A glutamate in a target strand gives this site its character: a negative charge beside a mostly nonpolar patch of leucine, alanine, valine and aromatic side chains. The target is a DUF3108 domain-containing protein from Acinetobacter, and the binder is a 73-residue minibinder. Every verdict on binding below derives from a score calculated on a predicted interface, and the structures are models too; nothing here is measured.

Target sequence: MNWTAYPSLMLALLGFSLYSPVYAKVYVLQSINNLDEAEFRSSEGNEFKLIKLHQGCRIQARYYLEMENRVFNYTFLHQPPMKQKLLHATQKTFRYHYKDGEEGSLAAVTDVYQHSSEVYKVSDLDVQNEFKKYTALFPIAYLKQCN

Starting binder: MRKRYRVELVLERVDGRLVGRVYLITSPADISEEEEERSEKSMRQAARRIIMALHEAGIPFPPEAVYDPNGDR

A model of the two together, with the target as the first chain:
């Protein structure tokens, strides 16, 4: 019974590092690959990343298709206790230039270019619903770090 | 003829500039049709990821990206 109090004392010792001025880095909190569900399926694979920013987070949903790479980015803040506030949402597509006469061959790719870019209205219900779909992929313990 | 696939990534500094080369290599192999299909699919998907990673890092592809599975490159 009394030994269960000792973990709390160990956590207090770790608090000392919070006094150091540390410049926050951008880094990946979690990555999910090759999710095989109809909502997320793509012919050449997928990737979903939760990325910690200086403030908040970004979810990057990337779909690999035969002739293009499609990327959705959702930038958001965690709003205690359990809400995620969407700040910015975009879609970009990338396509490939190929060596002459070798279109479609991965071995012949000479360049990647942005084919399209779109900024979504974050108040749009469909945009909000897609965002919620992506946040549901990640544990709440990670989403709580997005402040 | 059935083939085993692999991906090779070469990073070089050429004239002070970092350059990436992605090779999708095949070689003859005594493997099942199912194994060949899995080899091709997995290596194709790996190549796509590497291509996008080079792009995001700002690493250009070689202008003479000649990929010959049976060549010296």

The glutamate is Glu44. In the starting model, binder helix 1 lies across it, with Arg44 and Arg48 of the binder forming salt bridges to it. Further along the helix, binder Ile51, Met52 and His55 cover nonpolar target surface, and binder Glu56 pairs with target Arg62. Binder Phe61, in a loop, rests against target Thr110 and Val112. Each step below changes the parent, meaning the best design so far.

## Step 1: positions 10, 45 and 51

The substitutions are valine 10 to glutamate, glutamine 45 to arginine, and isoleucine 51 to phenylalanine. Together they are favored by the calculation, and the result becomes the parent. Residue 10, on strand 1, touches no target residue before or after. On helix 1, Arg45 keeps the contact with target Glu44 and adds a side-chain hydrogen bond to its backbone. Phe51 covers the same target residues as isoleucine did: Tyr96, Leu106 and Val109. Its larger aromatic ring probably suits that nonpolar surface, but the three changes cannot be credited separately.

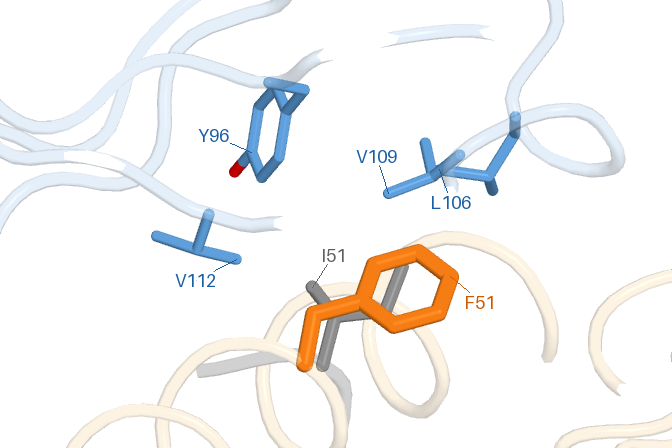
Isoleucine 51 (gray) to phenylalanine (orange), with target residues Tyr96, Leu106, Val109 and Val112 in blue. The close-ups each come from a single predicted structure, whose polar contacts are dashed; the text goes by what most predictions agree on, which may be fewer bonds.

## Step 2: positions 44, 48 and 49

Here three helix 1 arginines turn acidic: arginine 44 to aspartate, arginine 48 to glutamate, and arginine 49 to aspartate. Predicted binding is far weaker, and the parent stays. In the parent, Arg44 and Arg48 form salt bridges with target Glu44, while Arg49 hydrogen-bonds to target Asn34 and lies against target Tyr64. The variant's placement is too uncertain for its new contacts to be read. Repulsion between the added acids and Glu44 is a likely reason.

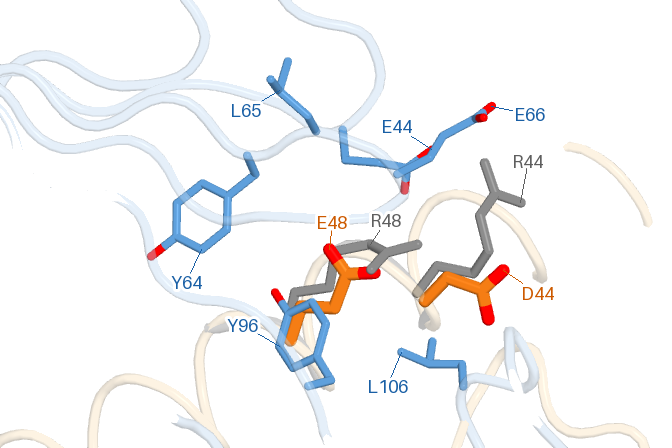
Arginine 48 to glutamate and arginine 44 to aspartate, with the variant laid onto the earlier design's pose, near target Glu44, Tyr64, Leu65, Glu66, Tyr96 and Leu106.

## Step 3: positions 53, 56 and 67

Alanine 53 becomes serine, glutamate 56 becomes tyrosine, and tyrosine 67 becomes arginine. The score hardly moves, so the parent is kept. Residues 53 and 67 have no steady target contact in either version. At 56, on helix 1, the salt bridge to target Arg62 gives way to a hydrogen bond with the same arginine, plus contact with target Phe94. Tyrosine, both polar and aromatic, may therefore offset the lost charge.

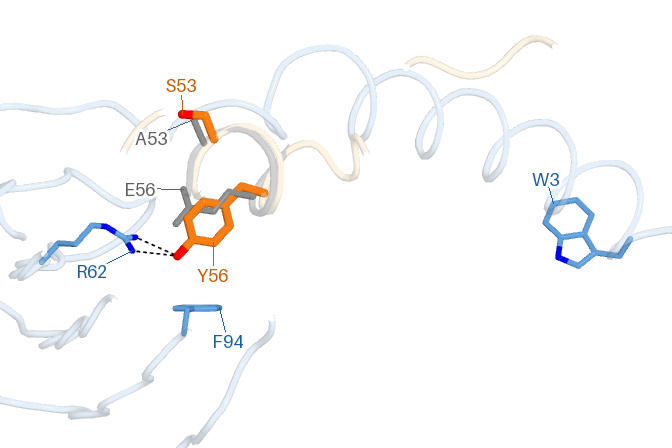
Glutamate 56 to tyrosine and alanine 53 to serine, with target residues Trp3, Arg62 and Phe94.

## Step 4: position 7

The single substitution is valine 7 to isoleucine, on strand 1. It is neutral by the score and is not carried forward. Neither side chain reaches the target. Binder Arg44 gains contact with target Glu44, and binder Arg48 gains a hydrogen bond to the backbone of target Leu65, yet these shifts bring no clear benefit. One nonpolar side chain simply replaces another, away from the interface.

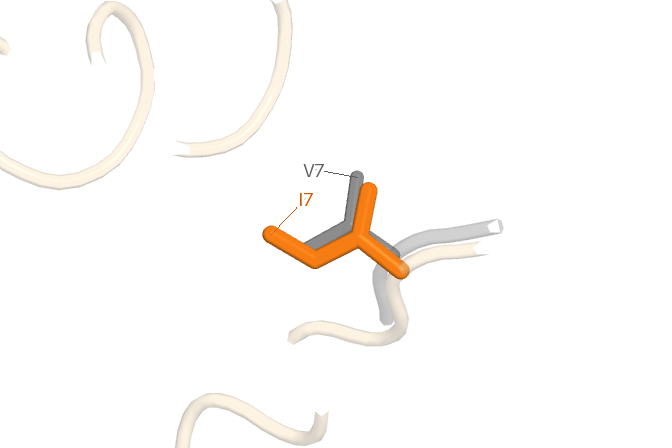
Valine 7 to isoleucine, with no target residue close enough to be drawn.

## Step 5: positions 24, 51 and 54

This step combines leucine 24 to phenylalanine, phenylalanine 51 to tryptophan, and leucine 54 to glutamate. The trio is heavily disfavored by the calculation, leaving the parent in place. Leu24, on strand 2, normally covers target Leu106 and Ala107, and Phe51 covers target Tyr96, Leu106 and Val109; Leu54 has no steady target contact. No reliable placement emerges for the variant. Tryptophan may be too bulky for the space phenylalanine fills, though the blame cannot be divided among the three.

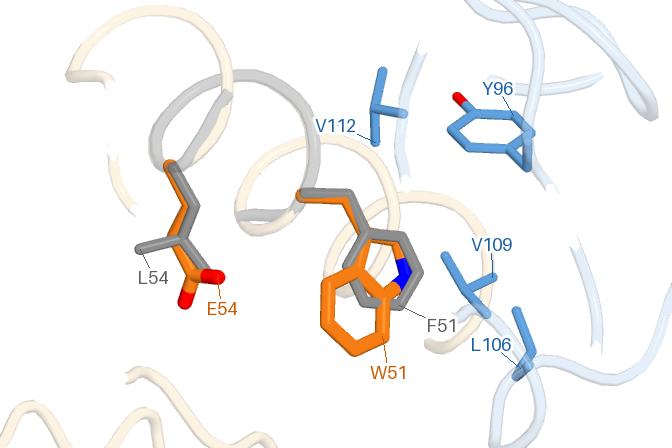
Phenylalanine 51 to tryptophan and leucine 54 to glutamate, with target residues Tyr96, Leu106, Val109 and Val112.

## Step 6: positions 44, 45 and 47

Three helix 1 residues become nonpolar or larger: arginine 44 to valine, arginine 45 to methionine, and alanine 47 to leucine. The variant is inferior by the score, and the parent remains. Val44 still touches target Glu44 and Leu106 but loses the salt bridge. Met45 keeps contact with Glu44 without the hydrogen bond to its backbone, and Leu47 stays against Leu106, as alanine did. Binder Leu24 also loses its hold on target Leu106 and Ala107. Removing positive charge beside Glu44 plausibly contributes.

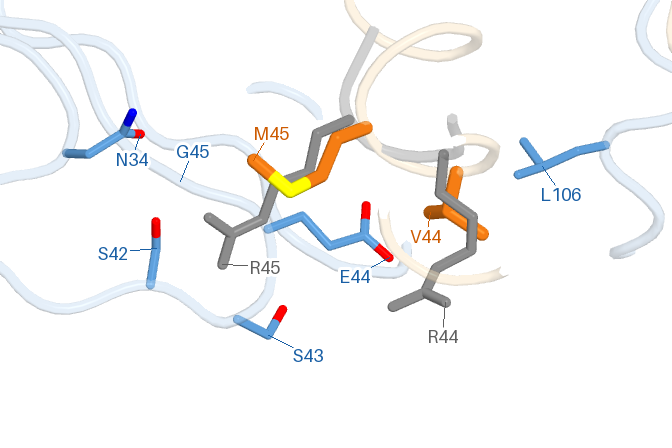
Arginine 45 to methionine and arginine 44 to valine, with target residues Asn34, Ser42, Ser43, Glu44, Gly45 and Leu106.

## Step 7: positions 48, 52 and 66

The changes are arginine 48 to valine, methionine 52 to lysine, and valine 66 to tryptophan. Their combined predicted effect is strongly negative, and the parent holds. Arg48 makes a salt bridge with target Glu44 and also touches target Tyr64, Glu66 and Leu106. Met52 sits against target Asn69, Phe94 and Val112, while Val66, on strand 3, has no steady contact. The variant's own contacts cannot be trusted. A charged lysine beside Phe94 and Val112 is one plausible problem.

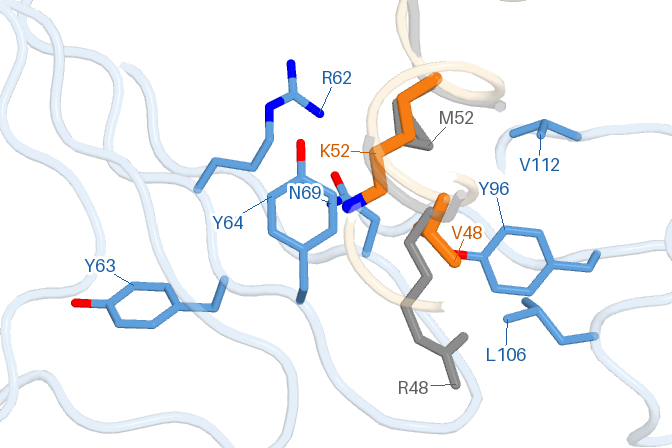
Arginine 48 to valine and methionine 52 to lysine, with the variant laid onto the earlier design's pose, near target Arg62, Tyr63, Tyr64, Asn69, Tyr96, Leu106 and Val112.

## Step 8: position 28

Proline 28, on strand 2, is replaced by leucine. Predicted binding is essentially unchanged, and the parent carries on. Neither residue has a steady contact with the target, which fits the flat result.

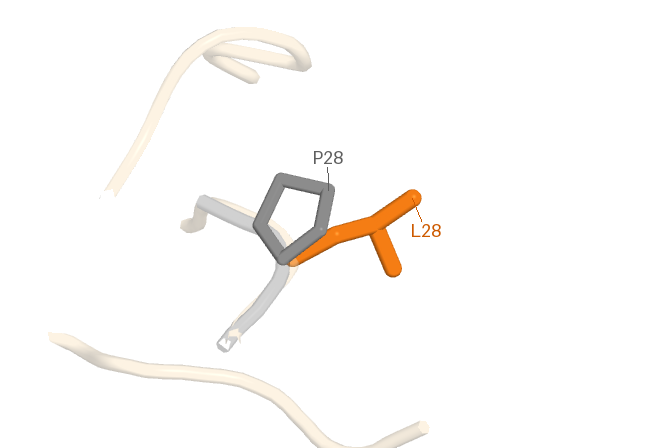
Proline 28 to leucine, with the old binder laid onto the new pose and no target residue close enough to be drawn.

## Step 9: positions 44, 47 and 56

Arginine 44 to glycine, alanine 47 to serine, and glutamate 56 to aspartate are made together on helix 1. By the score this variant is far inferior, so the parent survives. Gly44 has no side chain to form the salt bridge and only grazes target Glu44 and Leu106. Ser47 has a similarly faint contact with Leu106, whereas Asp56 preserves the salt bridge to target Arg62. Binder His55 also loses its hydrogen bond to the backbone of target Val112. The lost contacts at 44 and 47 probably matter more than the conservative change at 56.

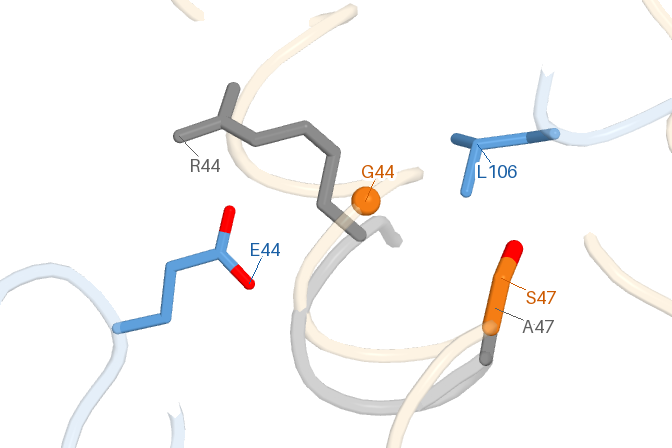
Arginine 44 to glycine and alanine 47 to serine, with target residues Glu44 and Leu106.

## Step 10: position 63

Proline 63, on strand 3, becomes threonine. This substitution is favored by the calculation and enters the parent. Proline touches target Thr110; threonine instead lies against target Ala107 and hydrogen-bonds through its side chain to the backbone of target Val109. The hydroxyl, which proline lacks, is a likely source of the gain, and here no other change clouds the comparison.

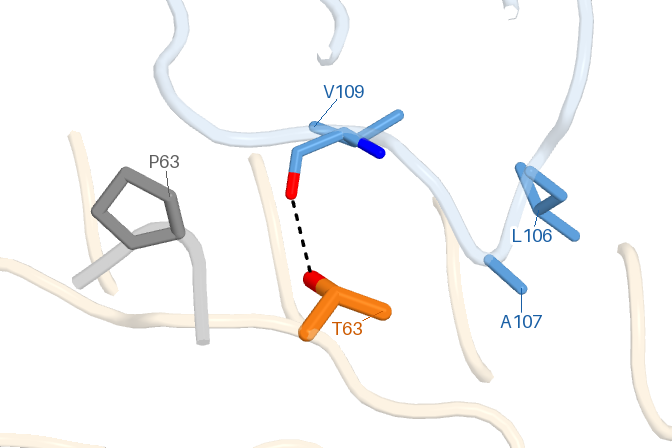
Proline 63 to threonine, with the old binder laid onto the new pose, near target Leu106, Ala107 and Val109.

## Step 11: positions 48, 51 and 52

Arginine 48 to leucine, phenylalanine 51 to leucine, and methionine 52 to valine are tried as a set. Predicted binding is weaker, and the parent is retained. Leu48 gives up the salt bridge and backbone hydrogen bonds but keeps contact with target Glu44, Tyr64 and Leu106 and adds Tyr96. Leu51 keeps target Val109 but loses Tyr96. Val52 loses target Phe94 and Val112, leaving marginal contact with Arg62, Tyr64 and Asn69. Smaller side chains at 51 and 52 may cover too little nonpolar surface.

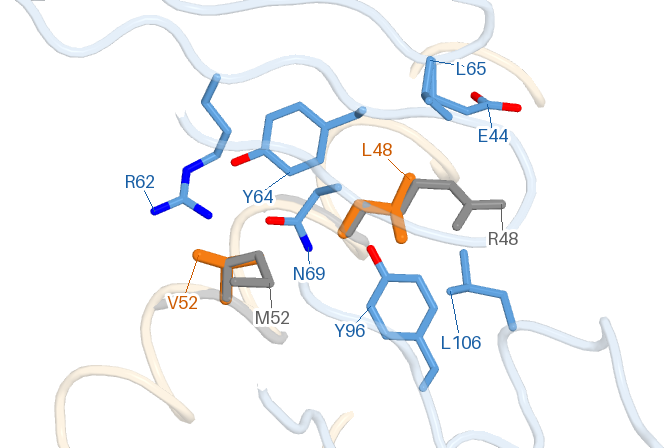
Arginine 48 to leucine and methionine 52 to valine, with target residues Glu44, Arg62, Tyr64, Leu65, Asn69, Tyr96 and Leu106.

## Step 12: position 24

Leucine 24, on strand 2, becomes arginine. The calculation disfavors this single change by a wide margin, and the parent stays. Leucine covers target Leu106 and Ala107; arginine has no steady contact with the target. Binder Thr63 loses its contacts with Ala107 and Val109 too, while new contacts by binder Arg45, Arg49 and Phe61 do not compensate. A charged side chain is probably a poor match for this nonpolar spot.

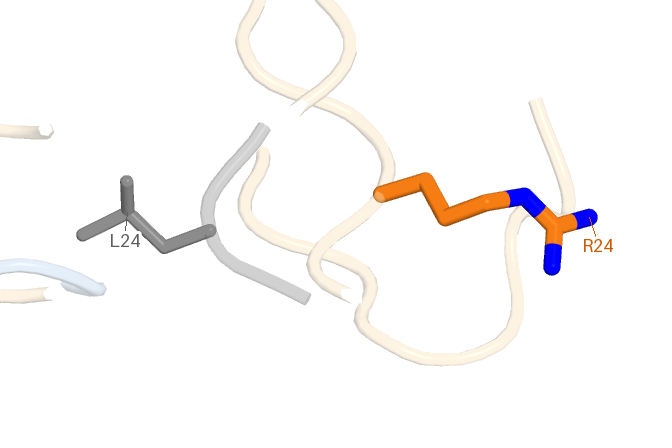
Leucine 24 to arginine, with the old binder laid onto the new pose and no target residue close enough to be drawn.

## Step 13: position 45

Arginine 45 is changed to threonine. The outcome is a near tie, and the parent is kept. The shorter threonine makes only slight contact with target Glu44, and binder Arg48 loses its contact with target Glu66. The salt bridges from binder Arg44 and Arg48 may already satisfy Glu44 well enough.

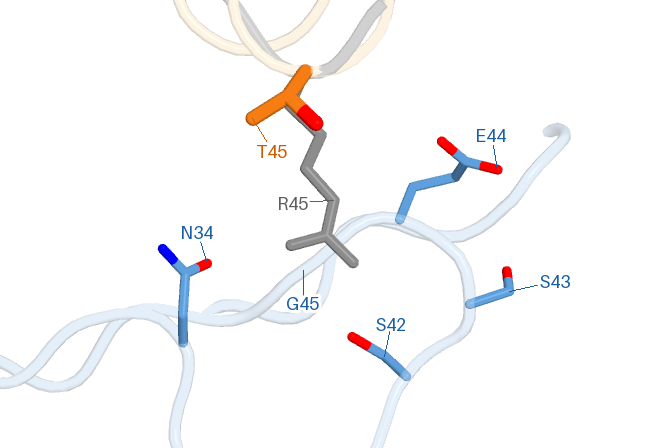
Arginine 45 to threonine, with target residues Asn34, Ser42, Ser43, Glu44 and Gly45.

## Step 14: position 48

Arginine 48 goes to leucine, this time alone. The score shows no meaningful difference, and the parent continues. Leucine loses the salt bridge to target Glu44 and the hydrogen bonds to the backbone of target Leu65 and Glu66, but it gains contact with target Tyr96. Binder Arg45 now forms a salt bridge with Glu44, which may make up for the missing charge.

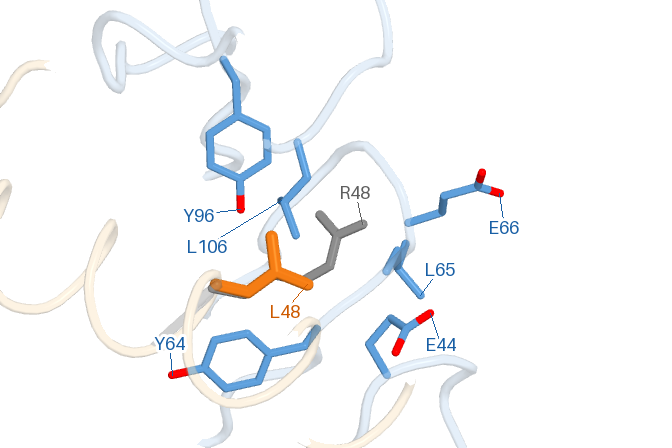
Arginine 48 to leucine, with target residues Glu44, Tyr64, Leu65, Glu66, Tyr96 and Leu106.

## Step 15: positions 44, 61 and 64

The set is arginine 44 to aspartate, phenylalanine 61 to methionine, and glutamate 64 to leucine. Its predicted effect is negative, so the parent stands. Asp44 still touches target Leu106 but has no salt bridge to Glu44. Met61 reaches target Thr110 and Asp111, losing Val109 and Val112. Leu64 gains a hydrogen bond from its own backbone to target Lys99, yet binder Thr63 loses Ala107 and Val109. An acid facing Glu44 is a plausible contributor.

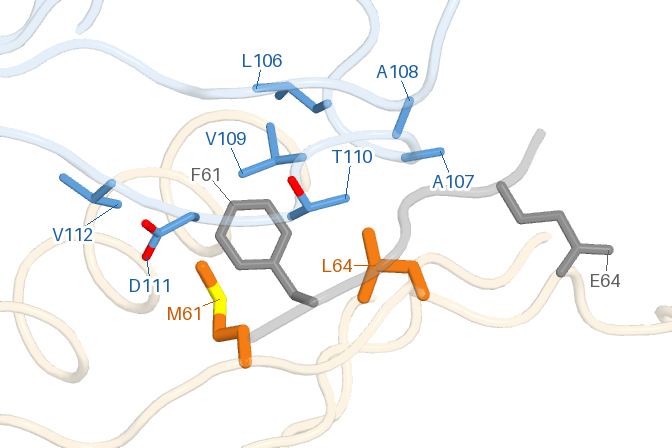
Phenylalanine 61 to methionine and glutamate 64 to leucine, with target residues Leu106, Ala107, Ala108, Val109, Thr110, Asp111 and Val112.

## Step 16: positions 24, 56 and 63

Leucine 24 to phenylalanine, glutamate 56 to leucine, and threonine 63 to leucine arrive together. The combination is inferior by the score and is set aside. Phe24 still covers target Leu106 and Ala107. Leu56 loses the salt bridge and scarcely meets target Arg62. Leu63 touches target Ala107, Ala108 and Val109 but cannot form threonine's side-chain hydrogen bond. The lost polar interactions may outweigh the added nonpolar contact.

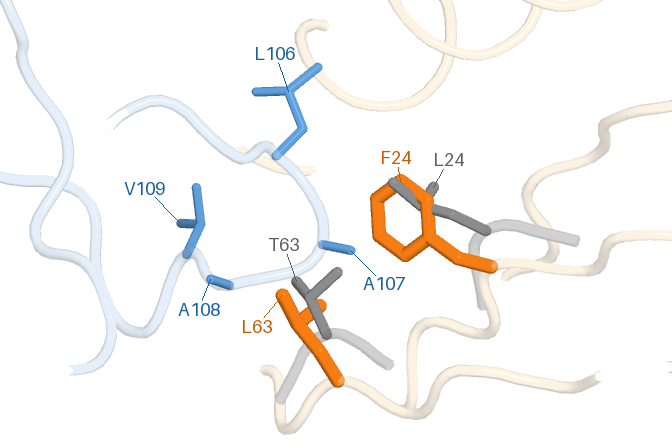
Threonine 63 to leucine and leucine 24 to phenylalanine, with target residues Leu106, Ala107, Ala108 and Val109.

## The best design

The best design is the parent from step 10. It carries glutamate 10, arginine 45, phenylalanine 51 and threonine 63, and its predicted binding is far stronger than that of the starting binder.

Final binder: MRKRYRVELELERVDGRLVGRVYLITSPADISEEEEERSEKSMRRAARRIFMALHEAGIPFPTEAVYDPNGDR

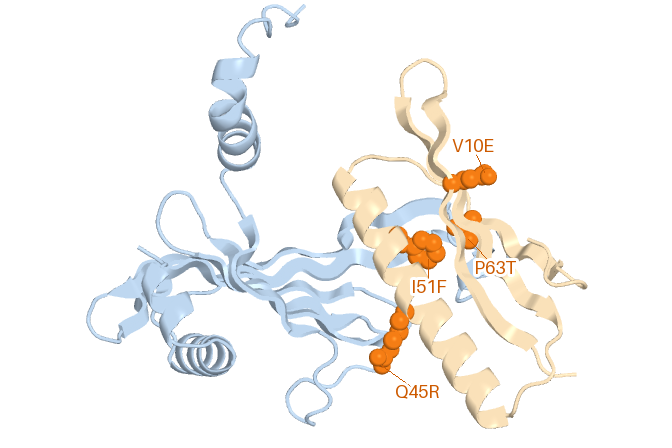
The whole final complex, with the target in pale blue, the binder in pale orange and the side chains that differ from the start as orange spheres.

## What this target wants from a binder

The predictions favor positive charge near target Glu44. Arginine at binder position 44 is the best-supported choice: valine, glycine and aspartate all appear in disfavored sets, though never alone. Positions 45 and 48 are more forgiving, since threonine at 45 and leucine at 48 each leave the score about level. Acids along this face are best avoided.

Around target Leu106 and Ala107, the predictions favor a nonpolar side chain at binder position 24. Arginine there fails badly on its own; phenylalanine keeps the contacts but is tested only in disfavored combinations. Phenylalanine at 51 and methionine at 52 look well suited to the neighboring nonpolar surface, although their alternatives are never isolated. Phenylalanine at 61 is a reasonable choice on thinner evidence.

At position 63, threonine is clearly preferred to proline, and a side chain able to hydrogen-bond to the backbone of Val109 seems useful. At position 56, the aim is a partner for target Arg62: glutamate serves, tyrosine appears tolerable, and leucine is doubtful. Substitutions at positions 7 and 28, away from the target, offer little.